The target is a two-component response regulator from Gammaproteobacteria.

Target sequence: MRSKLLIVEGNQDIAGILADYFEVQGAEVDFATNGELGFKLALESNFDAIILDLMLPKMDGLSVAKELRKQGCTTPILMLTALDDKQDLLNGFESGADDYLAKPFDLDVLNARISALIKRQQGRRSLRHIKIRQPRVKHG

Starting minibinder sequence: MTIEELLKEIGEIIQDAIIEVSKAKKETDDSEDKKRLKEMNKELQGMLKAVNEMEEEVREANQ

Computed backbone of the complex, before any changes:
Amino acid sequence: MRSKLLIVEGNQDIAGILADYFEVQGAEVDFATNGELGFKLALESNFDAIILDLMLPKMDGLSVAKELRKQGCTTPILMLTALDDKQDLLNGFESGADDYLAKPFDLDVLNARISALIKRQQGRRSLRHIKIRQPRVKHG
Amino acid sequence: MTIEELLKEIGEIIQDAIIEVSKAKKETDDSEDKKRLKEMNKELQGMLKAVNEMEEEVREANQ
């Protein structure tokens, strides 16, 4: 099953690099060039994870994460941050983001972090909700 | 209607279009159609960025 990722990043060149990387990995990727669009897309579709830049036009990344949590969205969020780590870290824990990665970053590290978040979320949703095929014997 | 308000409305229309293209891309199985929808999404995102930048420039000029 293909992972579905949302990338919220105002720099279209960076968004393109990320989309290409994850698509080569087999993911289905949507992207948004601002926080307001990212918020709307995250509510309109079920994504397995969101890669969310902190510095966004229209609606910053902290606000996006906070508003998504207010709406009951539990989708894992990895925040891409600038190097001003301490304030971003403290604000991030209050925003509802699940992990952080500073720019510049290694794509393989990003992928490993995203994969870990998806696995952790699958555990939170309880494996008992996974549809299990129940064998049925039909006489036909 | 101010030019700032108009640019905001145009941005909203473009965002709605992007959402619909995303939905269509998700439901399309044909690889050529997926490719076309990806290209359309890319173009719409570029237009949205341009509109949002114009809106910000107008807003700053009005301060």

Every structure and binding effect described here is predicted by computation, not measured.

## Step 1: positions 19 and 26

The starting design, the first template, receives two replacements: isoleucine 19 to valine and lysine 26 to arginine. Ile19 rests against target Leu41 and Glu44, while Lys26 grazes target Glu28. With this pair, predicted binding improves, and the variant becomes the template.

Val19 keeps the same partners, and Arg26 forms a salt bridge with target Asp30 and a hydrogen bond with target Ser45. Binder Asp16 gains a salt bridge to target Lys40, while binder Ser22 loses its bond to Asp30. Arginine's several hydrogen-bond donors may help, but neither replacement is tested alone.

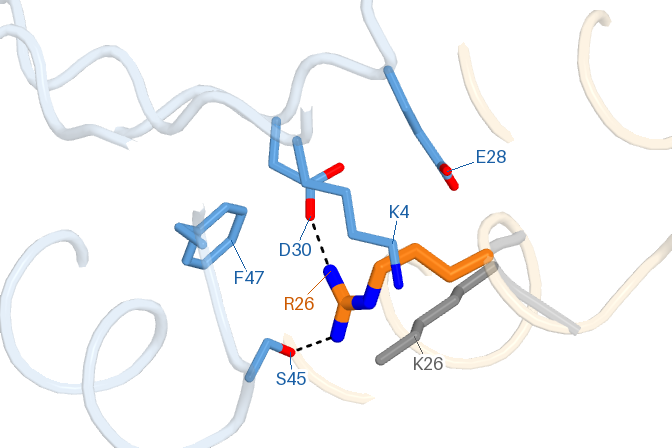
Lysine 26 (gray) to arginine (orange), with target Lys4, Glu28, Asp30, Ser45 and Phe47 in blue. The close-ups each come from a single predicted structure, whose polar contacts are dashed; the description keeps to bonds found in a majority of the models.

## Step 2: position 49

The replacement is lysine 49 to serine, at a binder position that only brushes target Gly10. The thing to know is that it leaves the modelled interaction about the same, so the template stays.

Ser49 lightly touches target Thr33, and binder Lys38 loses a salt bridge to target Asp20. Neither side chain at 49 appears to contribute much.

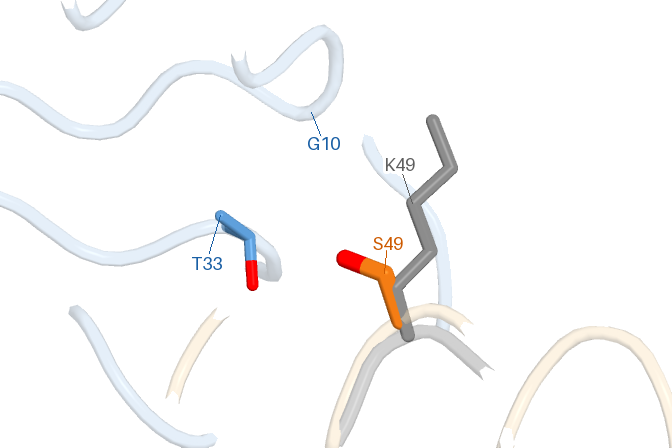
Lysine 49 to serine, with target Gly10 and Thr33.

## Step 3: positions 23 and 38

This step combines lysine 23 to tyrosine with lysine 38 to glutamine. Both lysines form salt bridges, Lys23 with target Glu44 and Lys38 with target Asp20 and Glu23. In summary, the pair is a large predicted setback and is discarded.

The binder can no longer be placed reliably on the target, so its new contacts are unknown. Removing positive charges opposite acidic residues is a plausible cause.

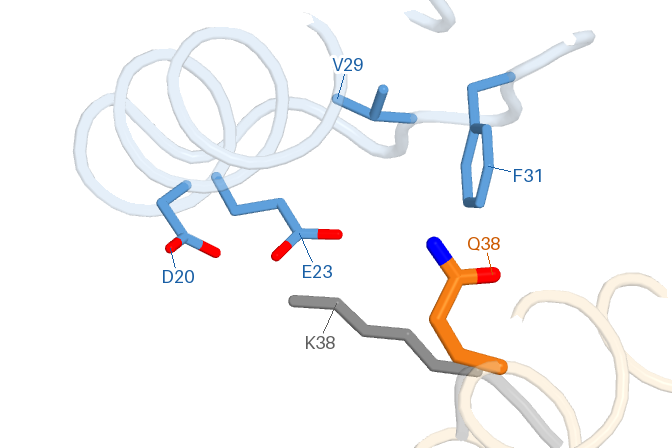
Lysine 38 to glutamine, with target Asp20, Glu23, Val29 and Phe31.

## Step 4: position 42

The replacement is lysine 42 to tryptophan, in the binder's second helix. Lys42 lies against target Phe31, and its backbone hydrogen-bonds to target Gln12. Here computed binding improves greatly, and Trp42 enters the template.

Trp42 retains both contacts and also packs against target Gln12 and Gly16, while the backbone of binder Gly46 gains a bond to Gln12. Glycine has no side chain, so it probably leaves room on the target helix for the broad indole ring.

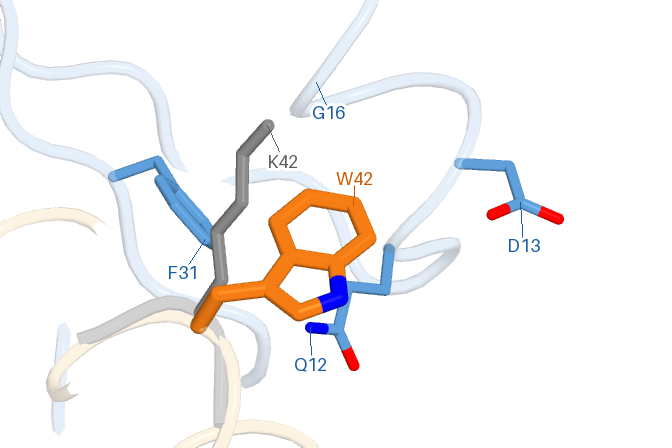
Lysine 42 to tryptophan, with target Gln12, Asp13, Gly16 and Phe31.

## Step 5: position 45

This step changes glutamine 45 to aspartate. Binder Gln45 packs against target Phe31 and Thr33, hydrogen-bonds to the backbone of both, and also bonds to the Thr33 side chain. The main finding is that the replacement greatly weakens the predicted interaction, and it is dropped.

Asp45 keeps the packing and the Thr33 bonds but loses the bond to Phe31, and binder Gly46 loses its bond to target Gln12. An amide both donates and accepts hydrogen bonds, whereas a carboxylate only accepts, which likely leaves the target backbone partly unsatisfied.

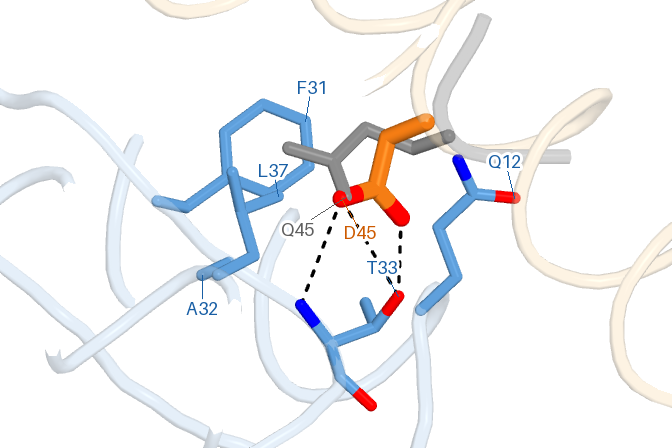
Glutamine 45 to aspartate, with target Phe31, Ala32 and Thr33.

## Step 6: positions 23 and 45

The replacements are lysine 23 to glutamate and glutamine 45 to glutamate. In this template Lys23 has no persistent target contact, while Gln45 bridges the backbone of target Phe31 and Thr33. Overall, the prediction is a setback, and neither is kept.

Glu23 also lacks a steady partner. Glu45 adds packing against target Ala32 but loses the Phe31 backbone bond, and binder Gly46 again lets go of target Gln12. Glutamate matches glutamine in length, so the missing donor is a likely factor, although the charge reversal at 23 may contribute.

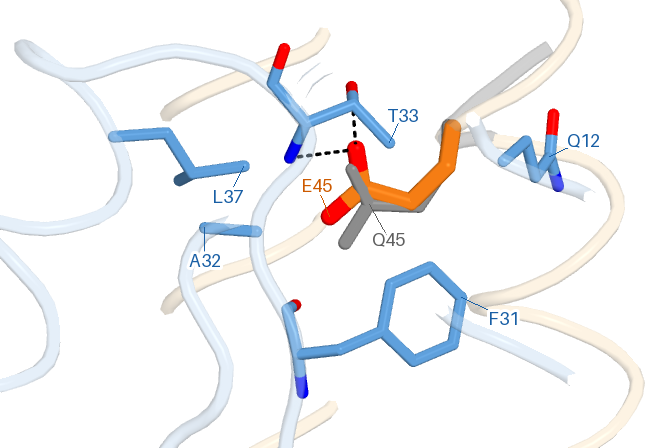
Glutamine 45 to glutamate, with target Phe31, Ala32 and Thr33.

## Step 7: positions 22 and 55

This step pairs serine 22 to glutamate with glutamate 55 to serine. Ser22 skims target Asp30 and Leu41, and Glu55 forms a salt bridge with target Lys58. With these replacements, predicted binding suffers, and the template stands.

Glu22 packs against Asp30 and Leu41 and bonds to the backbone of target Phe31, but puts its negative charge beside that of Asp30. Ser55 makes no lasting contact, and binder Asn52 loses its packing against Lys58. Either repulsion or the lost Lys58 contacts could be responsible.

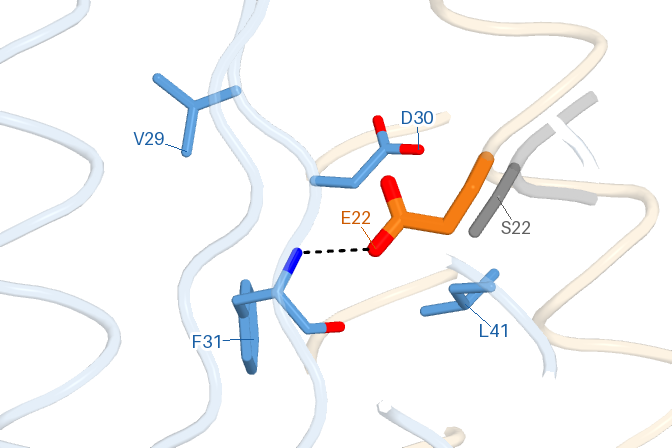
Serine 22 to glutamate, with target Val29, Asp30, Phe31 and Leu41.

## Step 8: positions 45 and 55

The replacements are glutamine 45 to serine and glutamate 55 to tryptophan. Gln45 bonds to target Phe31 and Thr33, and Glu55 pairs with target Lys58. The point to note is that together they greatly weaken the computed interaction, so both are dropped.

Ser45 only touches Phe31 and seems too short to span the backbone groups. Trp55 finds no stable partner, and binder Asn52 also loses contact with Lys58. The cost cannot be divided between the two sites.

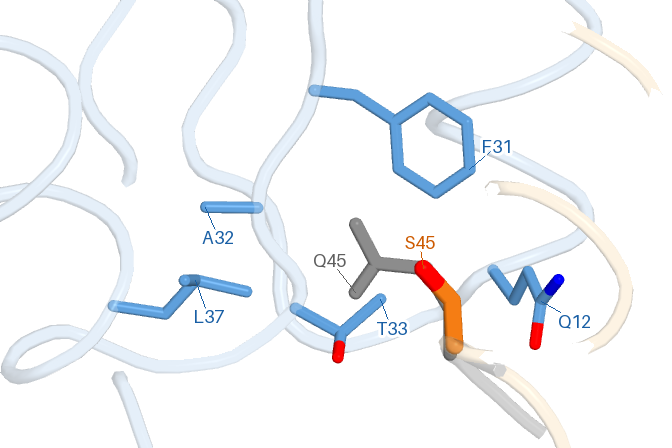
Glutamine 45 to serine, with target Phe31, Ala32 and Thr33.

## Step 9: position 52

The replacement is asparagine 52 to aspartate, where the binder lies against target Lys58. In short, this is a predicted improvement, and Asp52 joins the template.

Asp52 stays against Lys58 and adds a hydrogen bond to target Asn34, while binder Gln15 gains bonds to target Glu36 and Lys40. A carboxylate probably suits a site flanked by an amide donor and a positive charge.

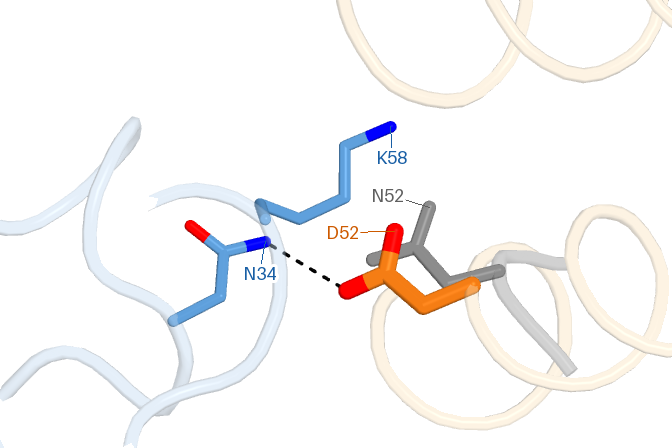
Asparagine 52 to aspartate, with target Asn34 and Lys58.

## Step 10: position 45

This step changes glutamine 45 to tyrosine, replacing the amide bonded to target Phe31 and Thr33. With this replacement, modelled binding suffers greatly, and the template is retained.

Tyr45 keeps the Phe31 contacts and reaches target Leu37 but gives up Thr33, and binder Gln15 loses its bond to target Lys40. Ring packing apparently cannot make up for the lost hydrogen bonds.

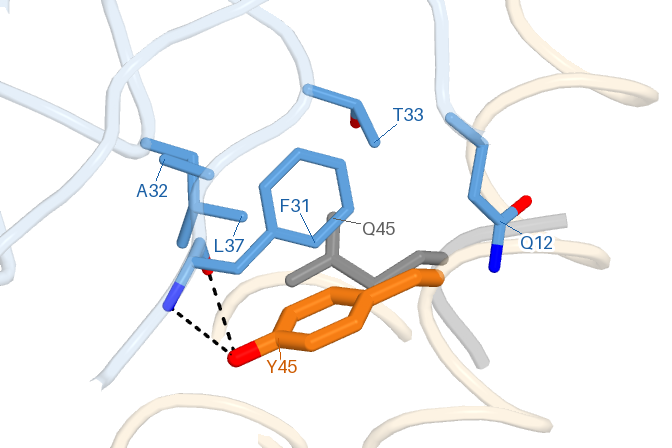
Glutamine 45 to tyrosine, with target Phe31, Thr33 and Leu37.

## Step 11: position 48

The replacement is leucine 48 to phenylalanine, at a binder position resting on target Leu37. The thing to know is that it sharply weakens the predicted interaction, so Leu48 stays.

Phe48 touches target Asn34 as well as Leu37, binder Asp52 gains a salt bridge to target Lys58, and packing around target Lys40 increases. However, binder Gln15 loses its bonds to target Glu36 and Lys40, and binder Gln45 loses its bond to the target Thr33 backbone. The larger ring may shift the helices enough to disturb these bonds.

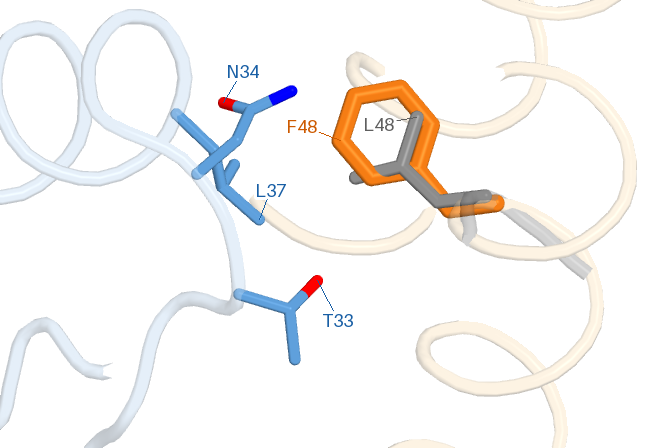
Leucine 48 to phenylalanine, with target Thr33, Asn34 and Leu37.

## Step 12: positions 45 and 49

This step combines glutamine 45 to asparagine with lysine 49 to serine. Gln45 bonds to target Phe31 and Thr33, while Lys49 grazes target Gly10 and Gln12. In summary, the pair is a computed improvement, and both enter the template.

Asn45 preserves both backbone bonds, though not the bond to the Thr33 side chain, and Ser49 makes only glancing contact. Binder Trp42 now reaches target Ala15 and binder Leu48 reaches Thr33, although binder Arg26 loses its salt bridge to target Asp30. The shorter amide may let the helix sit closer. Ser49 alone is neutral on an earlier template, which points to Asn45 without proving its role.

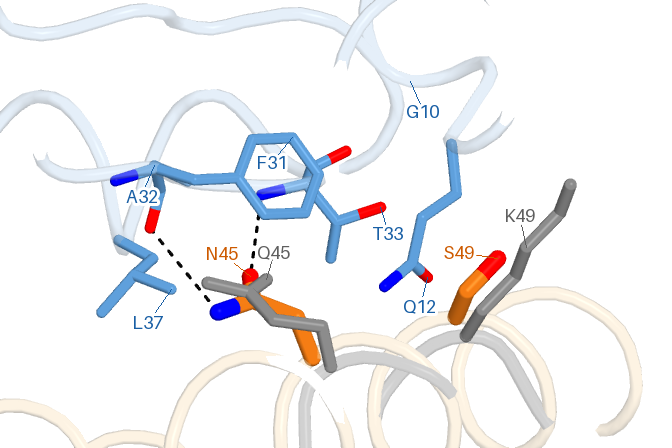
Glutamine 45 to asparagine and lysine 49 to serine, with target Gly10, Gln12, Phe31 and Thr33.

## Step 13: positions 19 and 45

The replacements are valine 19 to serine and asparagine 45 to tyrosine. Val19 lies against target Glu44, and Asn45 bonds to the backbone of target Phe31 and Thr33. For this pair, expected binding suffers greatly, and neither is adopted.

Ser19 trades packing for a hydrogen bond to Glu44, and Tyr45 loses the Thr33 backbone bond. Binder Gln15 switches from target Glu36 and Lys40 to Asn34, and binder Arg26 regains target Asp30. The result echoes step 10, though Ser19 may share the blame.

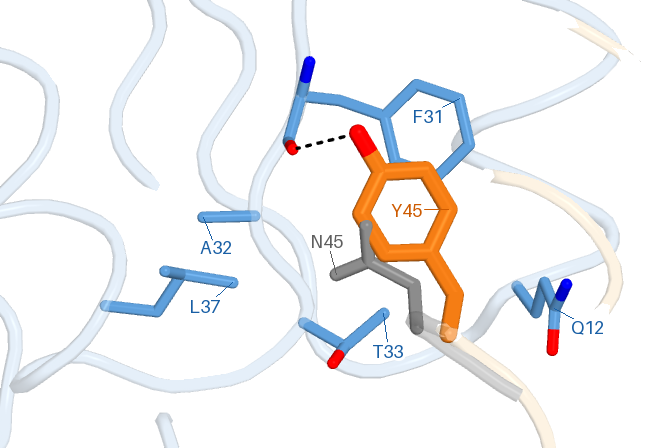
Asparagine 45 to tyrosine, with target Phe31, Thr33 and Leu37.

## Step 14: positions 18 and 25

This step changes isoleucine 18 to aspartate and lysine 25 to tyrosine. Ile18 packs against target Leu37, and Lys25 forms a salt bridge with target Asp30. The main finding is a much weaker modelled interaction, so the template stands.

Asp18 still touches Leu37 but sits near the like charge of Asp30, while Tyr25 rests on target Glu28 with no salt bridge. Both replacements plausibly worsen the charge balance around Asp30, and aspartate is a poor partner for leucine.

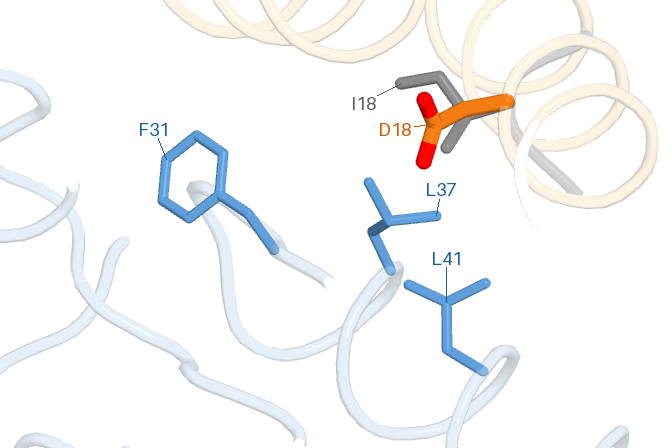
Isoleucine 18 to aspartate, with target Phe31, Leu37 and Leu41.

## Step 15: position 45

The replacement is asparagine 45 to threonine, where the binder bonds to the backbone of target Phe31 and Thr33. In brief, it is a predicted setback and is not kept.

Thr45 touches target Gln12, Phe31 and Thr33 but makes neither backbone bond. Binder Ser49 gains a bond to Thr33, while binder Trp42 and Leu48 lose packing. A short, branched hydroxyl side chain seemingly cannot stand in for the amide.

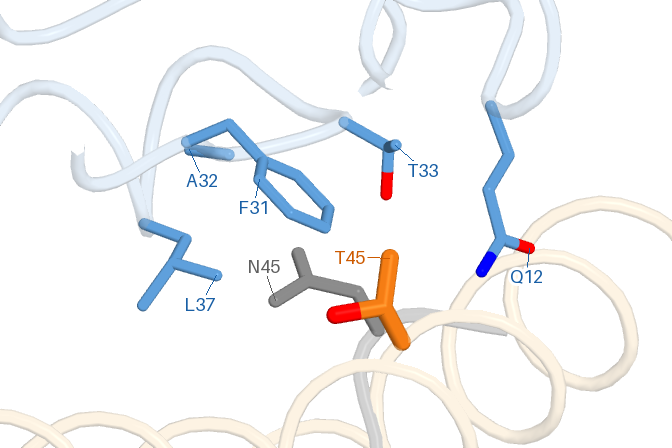
Asparagine 45 to threonine, with target Gln12, Phe31 and Thr33.

## Step 16: positions 42 and 45

This step pairs tryptophan 42 to serine with asparagine 45 to leucine. Trp42 covers target Gln12, Ala15, Gly16 and Phe31, and Asn45 bonds to target Phe31 and Thr33. With both replaced, computed binding suffers, and the template is unchanged.

Ser42 has no steady contact, and Leu45 packs against target Phe31, Ala32 and Thr33 without hydrogen bonds. Target Gln12 bonds to binder Ser49 instead of Gly46. Losing the ring, the amide or both could explain the decline.

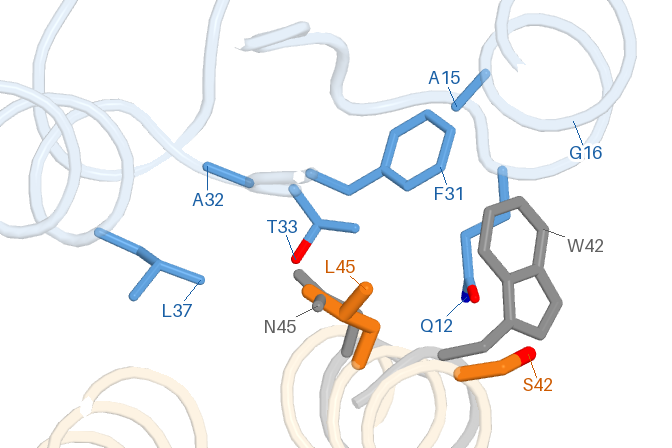
Tryptophan 42 to serine and asparagine 45 to leucine, with target Gln12, Ala15, Gly16, Phe31 and Thr33.

## Step 17: positions 45 and 52

The replacements are asparagine 45 to histidine and aspartate 52 to asparagine. Asn45 bridges target Phe31 and Thr33, while Asp52 bonds to target Asn34 and touches target Lys58. The point to note is that they weaken the predicted interaction, and both are dropped.

His45 packs more widely but keeps only the Phe31 backbone bond, and Asn52 scarcely reaches either partner. Binder Gln15 again switches to target Asn34, and binder Arg26 and Lys38 regain salt bridges. Both replacements may contribute, since one breaks the backbone bridge and the other reverses step 9.

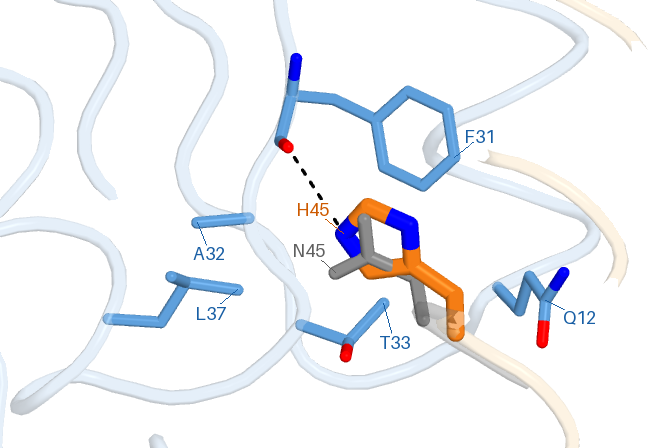
Asparagine 45 to histidine, with target Gln12, Phe31, Thr33 and Leu37.

## The resulting design

The best design is the template from step 12, with a confidently modelled interface and far better predicted binding than the start. It carries Val19, Arg26, Trp42, Asn45, Ser49 and Asp52.

Final sequence: MTIEELLKEIGEIIQDAIVEVSKAKRETDDSEDKKRLKEMNWELNGMLSAVDEMEEEVREANQ

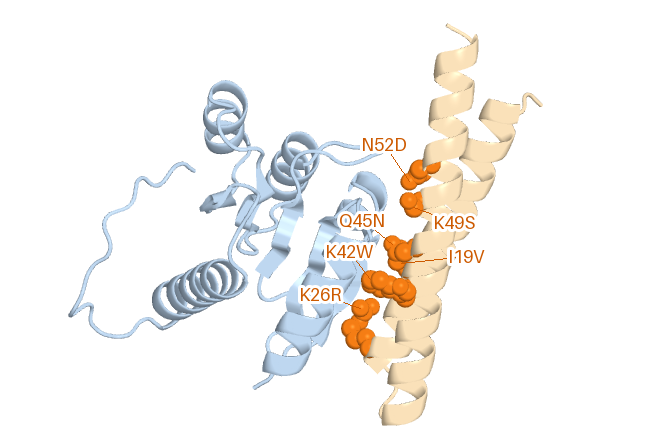
The final complex, with the target pale blue, the binder pale orange and the replaced side chains as orange spheres.

On the binder's second helix, the predictions favor an amide at 45 that bonds to the backbone of both target Phe31 and Thr33. They also favor tryptophan at 42 over target Gly16 and Phe31, leucine at 48 against target Leu37, and acidic residues at 52 and 55 near target Lys58.

Support for the remaining positions comes from contacts and paired replacements, so it is less direct. It points to hydrophobic binder residues at 18 and 19, Gln15 and Asp16 facing target Lys40, and basic residues at 23, 25, 26 and 38 near target Glu44, Asp30 and Glu23.

The predictions disfavor every non-amide residue tried at binder position 45, phenylalanine at 48 and, more tentatively, negative charge near target Asp30. Extra packing is not expected to help when it costs the hydrogen bonds to the target backbone.